Nanobody variants against a DUF4936 family protein

A tryptophan on a helix is the most distinctive residue of a largely helical site on the target, a DUF4936 family protein from Aquabacterium. The binder is a nanobody (VHH) of 118 residues. All structures and outcomes here are computed predictions, untested by experiment.

Target sequence: MRSLYVYYKVEPAQADALREAVYRWHQGLRNDMPGLVAALHQRADTAVPGPLTWMETYHFNGHPSAQAWAAFEQLLEAQAAGLPPGILGPRHVERFDRLHAARNHD

Starting nanobody: EVQLVESGGGLVQPGGSLRLSCAASGFTLLNYAMSWVRQAPGKGLEWIGRIGPLGNTKYNPSLQSLVTISRDNSKNTLYLQMNSLRAEDTATYYCARFDYPTETLDYWGQGTTVTVSS

Co-folded model of the target and the binder:
């Protein structure tokens, strides 16, 4: 299972509006992309005062092809340009393949 | 510049079929959800359906048996197939781009007119 991680710095004064926009963005993507799991995180140990660090996480419950993943990454980049201000510097993108996961009890 | 241009409208007899096209420029269709909307003379806007970036479709339930939305990413073109057309399907048909962050249709074509008449 592949996961995509997108992280960046955020101006605290613009964080609330940006968070709400990302929430609505993720809701729309989930509505149109069966199996998409998307979430937004904030780094818990950020020193204050200072910029926040946010991370978007993405995976699919299915197994998208390499071509489907590349198309999804291009989509994210194109649509992120429409987000309200607040992102400081570049949006960094990392791809990870899961090696194993703990089993759930039934 | 983002631009959407509809074509394929015209006069068609009741029971006929028609395929409308929407040529997009200035952006990649694959990266967006796209919608078809129509407006009959003297009426409000009626949503027909939407195709998501990965090809998943959702339709207005009252129209879903009559319409199919598709696209050809190599031609950057959106399609609306309409079958078993009736006089009440007479309308101007628009394609529009859906903007997920705002949940609005941010760019519209100029429309193409379909007239269903015997």
């Amino acid at each position: 299972m592949r996961s995509l991680y997108v992280y960046y710095k955020v101006e605290p004064a613009q964080a609330d509006a940006l968070r709400e926009a990302v929430y609505r963005w993720h809701q729309g993507l989930r509505n149109d992309m069966p199996g998409l799991v998307a979430a937004l995180h904030q780094r818990a140990d950020t020193a204050v005062p200072g910029p926040l660090t946010w991370m978007e996480t993405y995976h699919f419950n299915g197994h998208p092809s390499a071509q489907a993943w590349a198309a999804f990454e291009q989509l994210l980049e194109a649509q992120a340009a429409g987000l309200p201000p607040g992102i400081l510097g570049p949006r960094h993108v990392e791809r990870f393949d899961r090696l194993h996961a703990a089993r759930n009890h039934d | 510049e983002v631009q959407l241009v509809e074509s394929g409208g015209g006069l068609v007899q009741p029971g006929g079929s028609l395929r409308l096209s929407c040529a997009a420029s200035g952006f990649t269709l694959l990266n967006y959800a796209m919608s078809w909307v129509r407006q009959a003379p003297g009426k409000g806007l009626e949503w027909i359906g939407r195709i998501g970036p990965l090809g998943n479709t959702k339709y207005n339930p009252s129209l879903q048996s009559l319409v199919t939305i598709s696209r050809d990413n190599s031609k950057n073109t959106l399609y609306l197939q309409m079958n078993s057309l009736r006089a009440e399907d007479t309308a101007t048909y628009y394609c529009a781009r859906f903007d997920y962050p705002t949940e609005t249709l941010d760019y519209w074509g100029q429309g193409t007119t379909v007239t269903v008449s015997s």

Each mutant is made from the current lead, initially the starting nanobody, and compared with it. Mutations are always in the binder, whose three binding loops are CDR1, CDR2 and CDR3.

For this binder, Arg50→Gln with Asn56→Val, both in CDR2, is predicted to hinder binding. The pair removes a positive charge and replaces a polar amide with a branched hydrocarbon. Neither the starting nanobody nor the mutant is placed reliably on the target, so contacts cannot explain the drop.

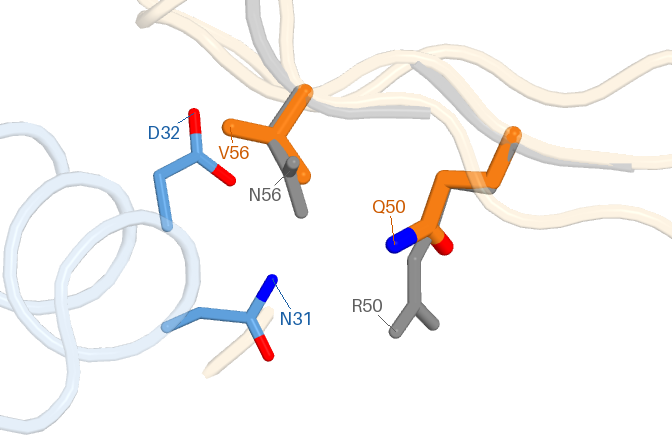
Arg50→Gln and Asn56→Val near target Asn31 and Asp32, with the old binder laid onto the new pose, old side chains in gray, new ones in orange and target residues in blue. These views use one predicted model apiece and draw its polar contacts as dashes; only those that persist from model to model count as bonds in the text.

Predicted affinity for the mutant with Asn56→Asp in CDR2 and Tyr100→Ile in CDR3 goes down. It gains a negative charge and loses an aromatic ring, but its pose remains uncertain and either mutation could be responsible.

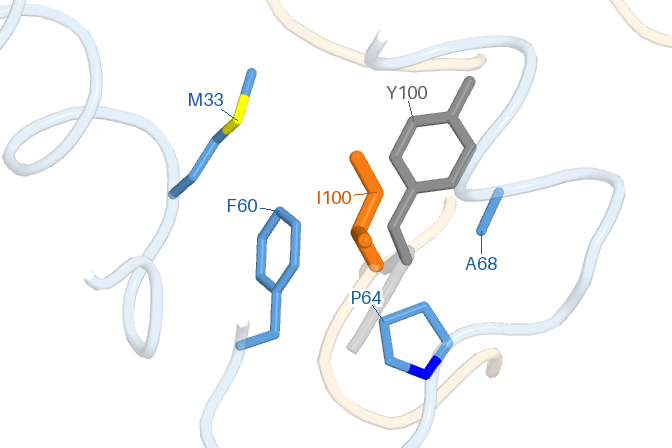
Tyr100→Ile near target Met33, Phe60, Pro64 and Ala68, with the old binder overlaid on the new pose.

Tyr100→Asn alone appears to impair predicted binding to the target. This suggests that a small amide is a poor substitute for the large ring, although there is no dependable pose to show why.

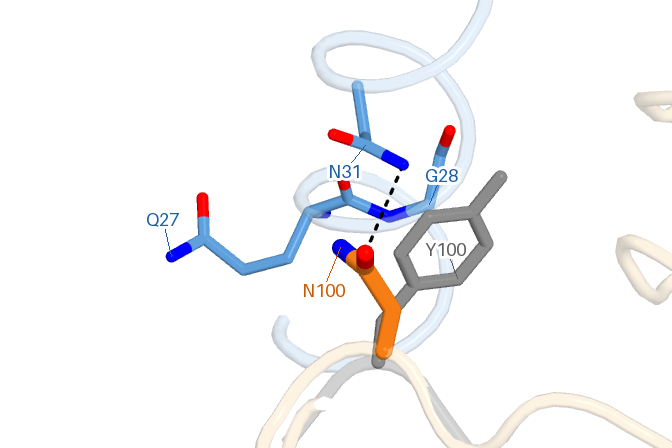
Tyr100→Asn near target Gln27, Gly28 and Asn31, with the old binder overlaid.

Carrying Tyr32→Leu in CDR1 and Arg50→Tyr in CDR2, the modelled complex appears less stable than that of the current lead. One loop loses a ring while the other trades a charge for one. The placement is still unresolved, and the starting nanobody remains the lead.

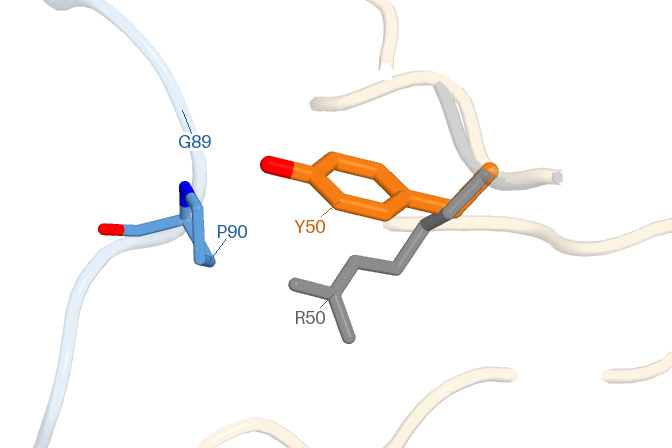
Arg50→Tyr near target Gly89 and Pro90, with the old binder overlaid.

With Tyr32→Phe, the nanobody is predicted to rank above the current lead as a binder. Where there was no reliable pose before, binder Phe32 now rests against Ala78 and Gln79 on a target helix. Only a hydroxyl has been removed, so a plain ring probably suits the alanine methyl and the glutamine's carbon chain better than a ring with a polar tip. The mutation is carried forward.

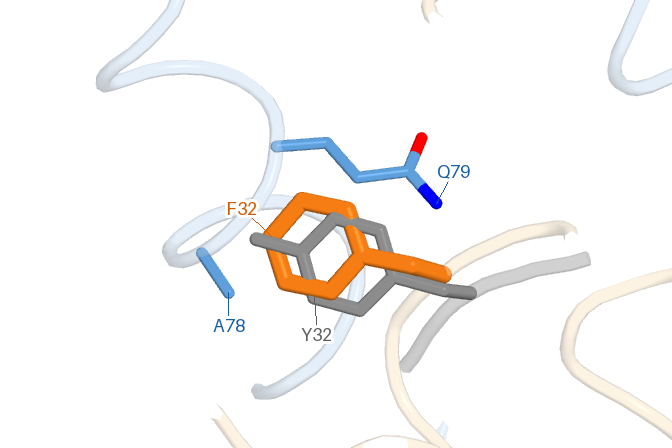
Tyr32→Phe beside target Ala78 and Gln79.

The computed verdict on Tyr100→Arg is strongly detrimental. In the lead, binder Tyr100 lies against target Trp25, Gly28, Leu29, Asp32 and Gln79, and hydrogen bonds to Asp32. Arginine could in principle pair with that aspartate, yet the mutant has no settled pose. A flexible, charged chain apparently cannot replace a flat ring across this surface.

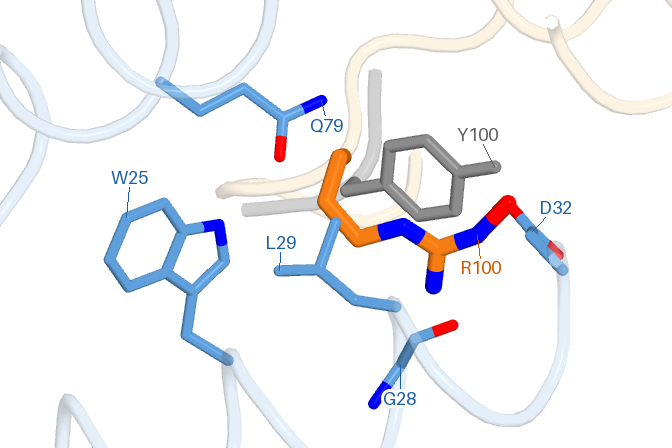
Tyr100→Arg with target Trp25, Gly28, Leu29, Asp32 and Gln79, with the old binder overlaid.

For this binder, Leu54→Arg in CDR2 is predicted to be binding-neutral. Both side chains contact target Met33, arginine presumably through its hydrocarbon stem. Elsewhere, binder Pro101 gains a backbone hydrogen bond to target Arg24 and a contact with Gly82, but these bring no net benefit and the lead is unchanged.

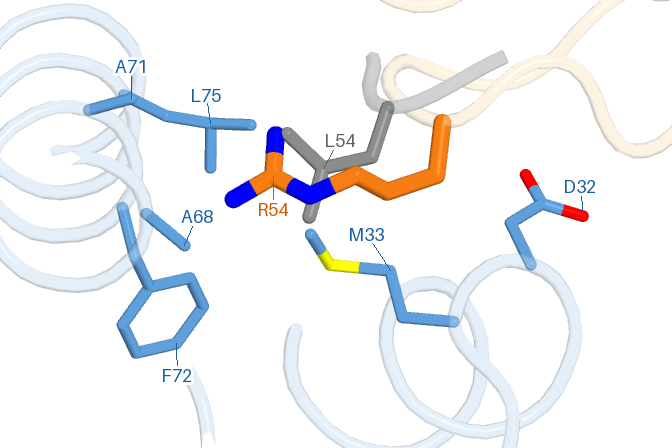
Leu54→Arg near target Asp32, Met33, Phe72 and Leu75.

Predicted affinity for the mutant with Phe32→Met and Tyr100→Gln falls sharply. The ring against target Ala78 and Gln79 and the ring spanning target Trp25 to Asp32 both give way to flexible chains, and the binder can no longer be placed with confidence. Lost aromatic packing is a likely cause, though each mutation's share is unknown.

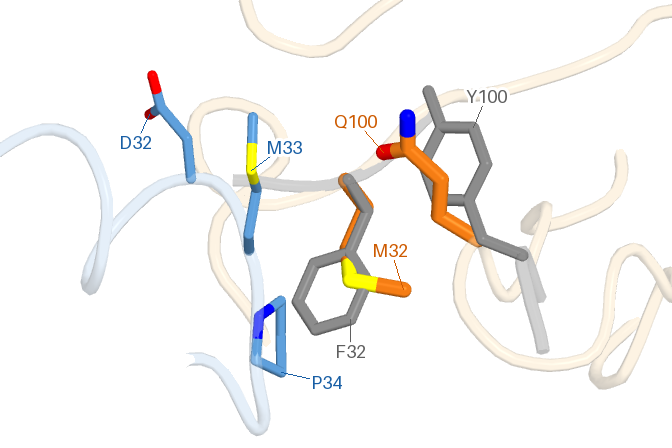
Phe32→Met and Tyr100→Gln near target Asp32, Met33 and Pro34, with the old binder overlaid.

Leu54→Met in CDR2 with Asp99→Asn in CDR3 appears to improve predicted binding greatly. Binder Met54 keeps leucine's contact with target Met33. Binder Asp99 had no consistent partner, whereas Asn99 sits against target Gly82 and hydrogen bonds to its backbone. Binder Pro101 also reaches Gly82, while binder Asn56 loses contact with target Pro34. An amide can donate a hydrogen bond to a backbone carbonyl where a carboxylate cannot, which may explain the gain, but neither mutation is tested alone. Both are carried forward.

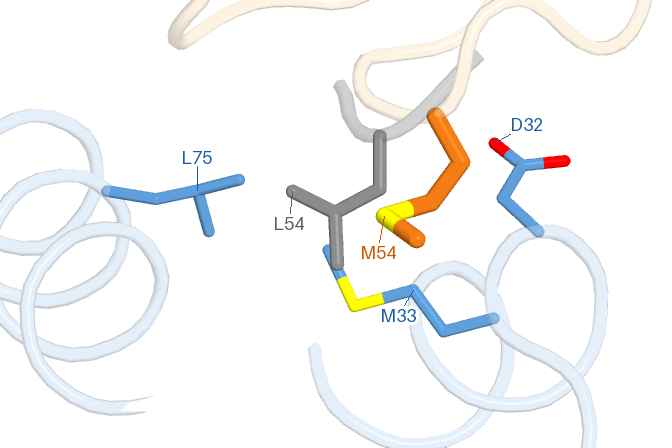
Leu54→Met beside target Asp32, Met33 and Leu75.

Carrying Asn31→Gly and Phe32→Tyr in CDR1, the modelled complex appears far less stable than that of the current lead. Binder Asn31 had rested on target Leu75 and Ala78, with its backbone hydrogen bonded to Gln79. The new glycine and tyrosine only graze that helix. Binder Asn99 loses target Gly82 and binder Pro101 loses Ala21, while new contacts, including binder Met54 with target Phe60 and Ala68, suggest a shifted pose. The result fits the earlier preference for phenylalanine, though glycine may also loosen the loop.

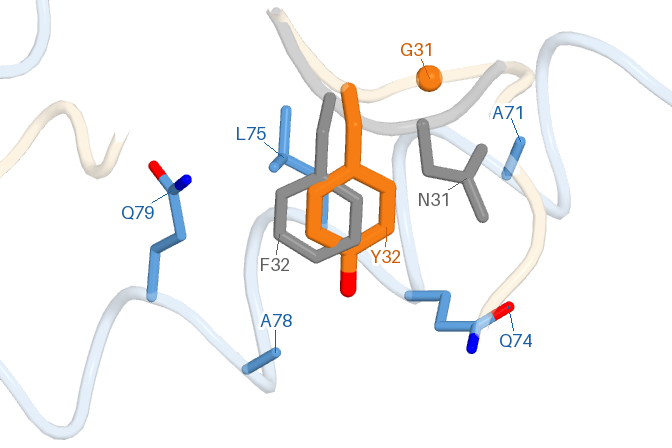
Asn31→Gly and Phe32→Tyr near target Ala71, Gln74, Leu75, Ala78 and Gln79, with the old binder overlaid.

With Tyr100→Pro, the nanobody is expected to rank below the current lead as a binder. Proline still meets target Trp25 and Gln79, but gives up Gly28, Leu29 and Asp32, including the hydrogen bond. Binder Pro53 also loses target Met33, and binder Pro101 loses Ala21. The small ring seems too short to cover the surface that tyrosine spans.

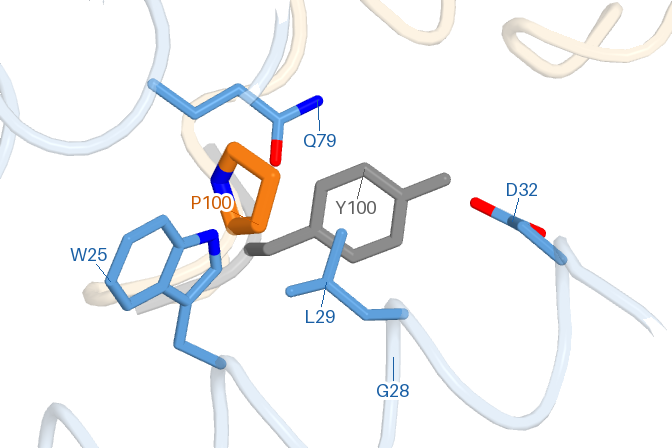
Tyr100→Pro beside target Trp25, Gly28, Leu29, Asp32 and Gln79.

For Pro101→Glu in CDR3, the predicted effect is severely detrimental. Binder Pro101 nestles among target Ala21, Trp25, Gly82 and Leu83, and with glutamate no trustworthy pose remains. A charge is probably costly in this nonpolar patch, and the loop may also miss proline's rigidity.

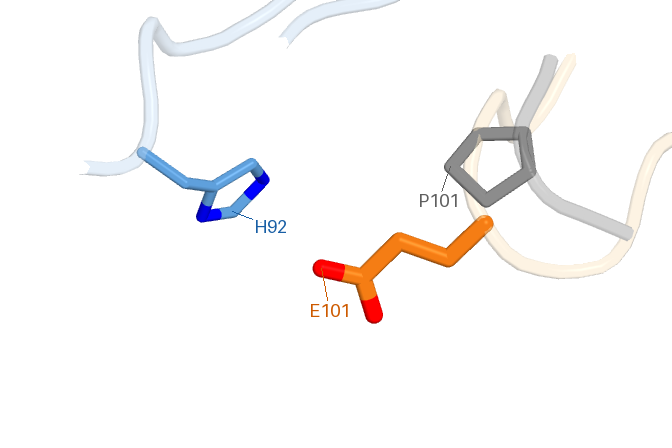
Pro101→Glu near target His92, with the old binder overlaid.

For this binder, Phe32→Ser is predicted to hinder binding greatly. Serine merely brushes target Leu75, where the ring had covered Ala78 and Gln79. Neighbouring binder Asn31 moves from target Leu75, Ala78 and Gln79 to Ala71 and Gln74. The ring's bulk therefore seems to hold CDR1 at its place along the helix.

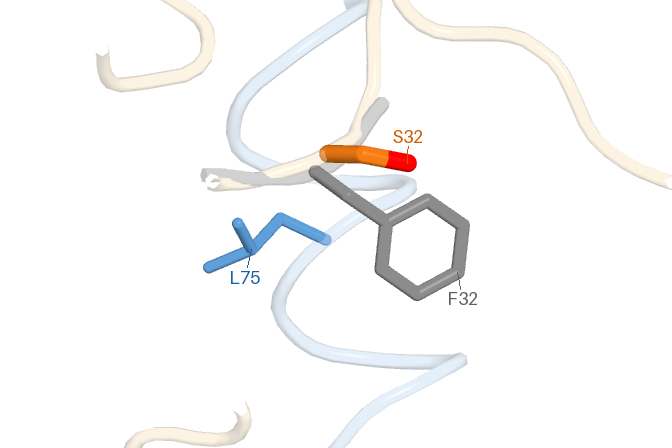
Phe32→Ser near target Leu75, with the old binder overlaid.

Predicted affinity for the Tyr100→Val mutant drops steeply. Valine keeps target Trp25 and Gly28 but loses Leu29, Gln79 and the hydrogen bond partner Asp32, and binder Pro101 again leaves target Ala21. Nonpolar character alone seems insufficient without tyrosine's reach and hydroxyl. The contacts do not make clear why valine costs more than proline.

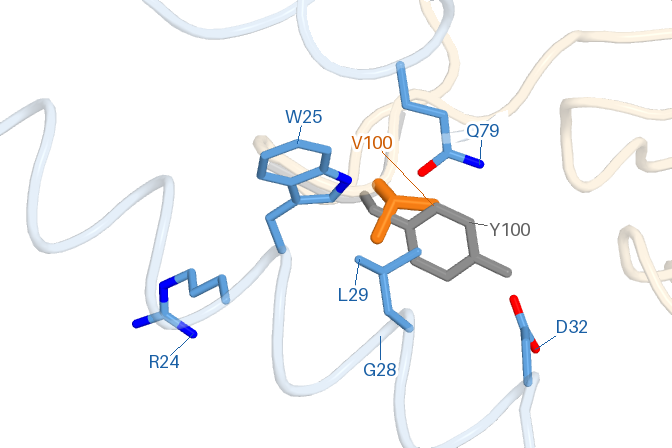
Tyr100→Val beside target Arg24, Trp25, Gly28, Leu29, Asp32 and Gln79.

Asn56→Lys appears to have little or no effect on predicted binding. Both side chains lie against target Asp32, and lysine exchanges asparagine's hydrogen bond to that residue for one to the backbone of target Asn31. One polar contact plausibly offsets the other, and the lead keeps Asn56.

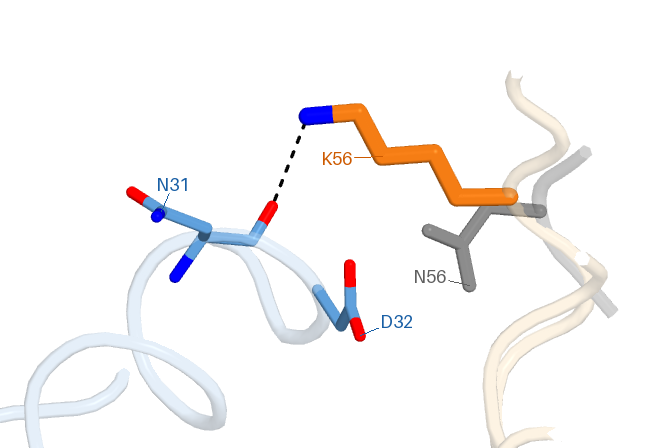
Asn56→Lys beside target Asn31 and Asp32.

Carrying Leu30→Ser in CDR1, the modelled complex appears more stable than that of the current lead. Leucine had no persistent contact with the target and serine only skims target Leu75, so the contacts do not explain the gain. A small polar residue may simply suit the rim of the interface better. The mutation is carried forward.

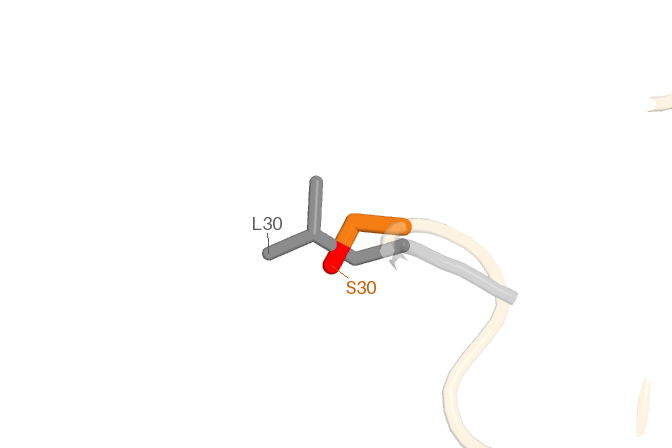
Leu30→Ser, with no target residue close enough to be drawn.

With Pro101→Leu, the nanobody is predicted to rank far below the current lead as a binder. Leucine retains target Trp25, Gly82 and Leu83 but loses Ala21. The hydrogen bonds from binder Asn99 to target Gly82 and from binder Asn56 to target Asp32 also disappear. Since leucine is nonpolar too, proline's compact shape and constrained backbone probably matter here.

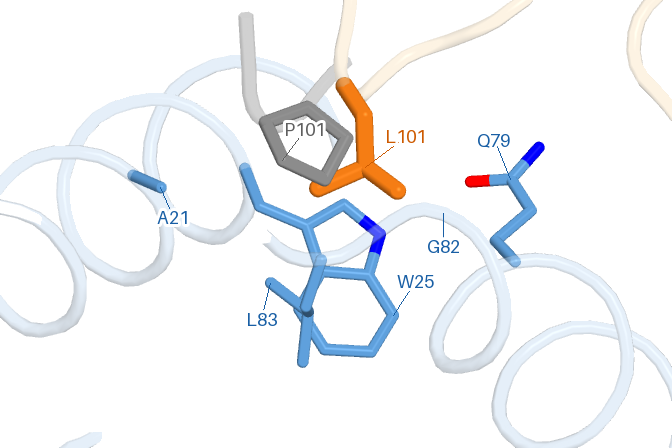
Pro101→Leu beside target Ala21, Trp25, Gln79, Gly82 and Leu83.

The computed verdict on Pro101→Trp is detrimental. Tryptophan keeps all of proline's partners, adds target Val22 and Pro84, and forms hydrogen bonds with target Arg24 and Gln79. As with leucine, however, binder Asn99 and Asn56 lose their hydrogen bonds. The broader packing may partly compensate for a disturbed interface, but more contacts do not by themselves make a better design.

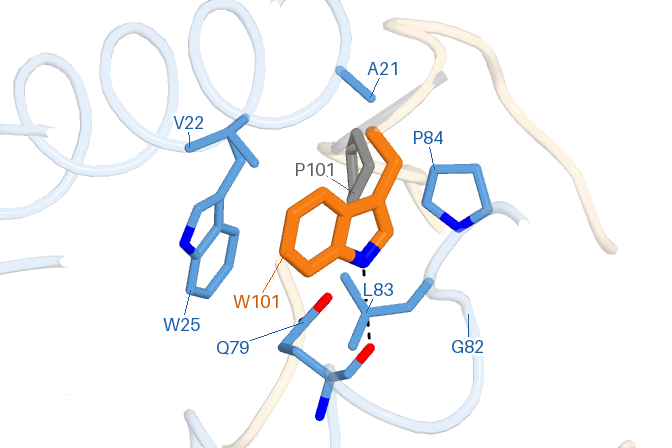
Pro101→Trp beside target Ala21, Val22, Trp25, Gln79, Gly82, Leu83 and Pro84.

For this binder, Pro53→Ser in CDR2 is predicted to hinder binding. Proline sits against target Met33 and Leu75, whereas serine makes only glancing contact with these and Asp32. The salt bridge from binder Arg50 to target Asp32 is lost, as is the contact of binder Tyr100 with target Gln79. Proline likely supplies both a nonpolar surface and a loop shape that positions nearby residues.

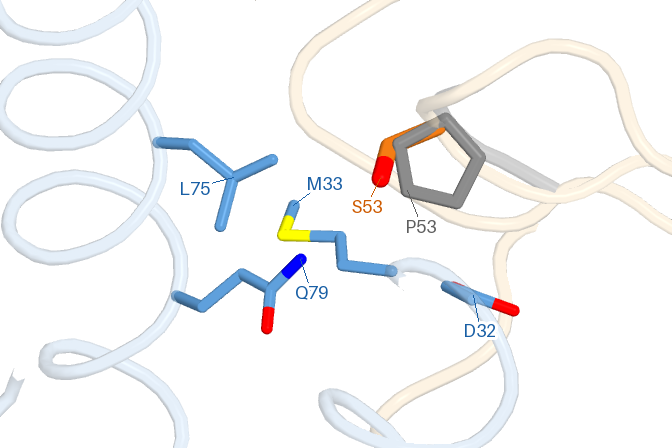
Pro53→Ser beside target Asp32, Met33, Leu75 and Gln79.

The best design of the series carries Leu30→Ser, Tyr32→Phe, Leu54→Met and Asp99→Asn. It is predicted to bind far better than the starting nanobody, and its interface is modelled with confidence.

Final sequence: EVQLVESGGGLVQPGGSLRLSCAASGFTLSNFAMSWVRQAPGKGLEWIGRIGPMGNTKYNPSLQSLVTISRDNSKNTLYLQMNSLRAEDTATYYCARFNYPTETLDYWGQGTTVTVSS

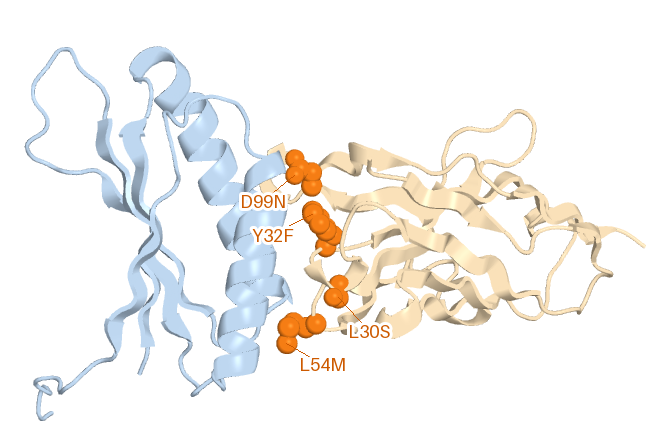
The whole final complex, with the target in pale blue, the binder in pale orange and the side chains that differ from the start as orange spheres.

Against this target, the predictions favor a binder that lays rings on the helical surface and surrounds them with polar contacts. In CDR3, Tyr100 reaches from target Trp25 to a hydrogen bond with Asp32, and Pro101 fits the nonpolar patch of target Ala21, Trp25, Gly82 and Leu83. Every mutant that replaces either ranks lower. In CDR1, the preference is for phenylalanine at position 32 against target Ala78 and Gln79, with binder Asn31 on the same helix and serine rather than leucine at position 30. In CDR2, it is for proline at position 53 against target Met33 and Leu75.

Around this core, the favored design has Asn99 hydrogen bonded to the backbone of target Gly82 and Met54 against target Met33, a pair whose benefit is seen only together. Binder Arg50 and Glu103 form salt bridges with target Asp32 and Arg24 respectively, though neither is varied alone. Binder positions 54 and 56 look more tolerant, accepting arginine and lysine respectively with little change. The predictions argue against smaller or charged residues at binder position 100, charge or extra bulk at 101, tyrosine or serine at 32, and serine at 53.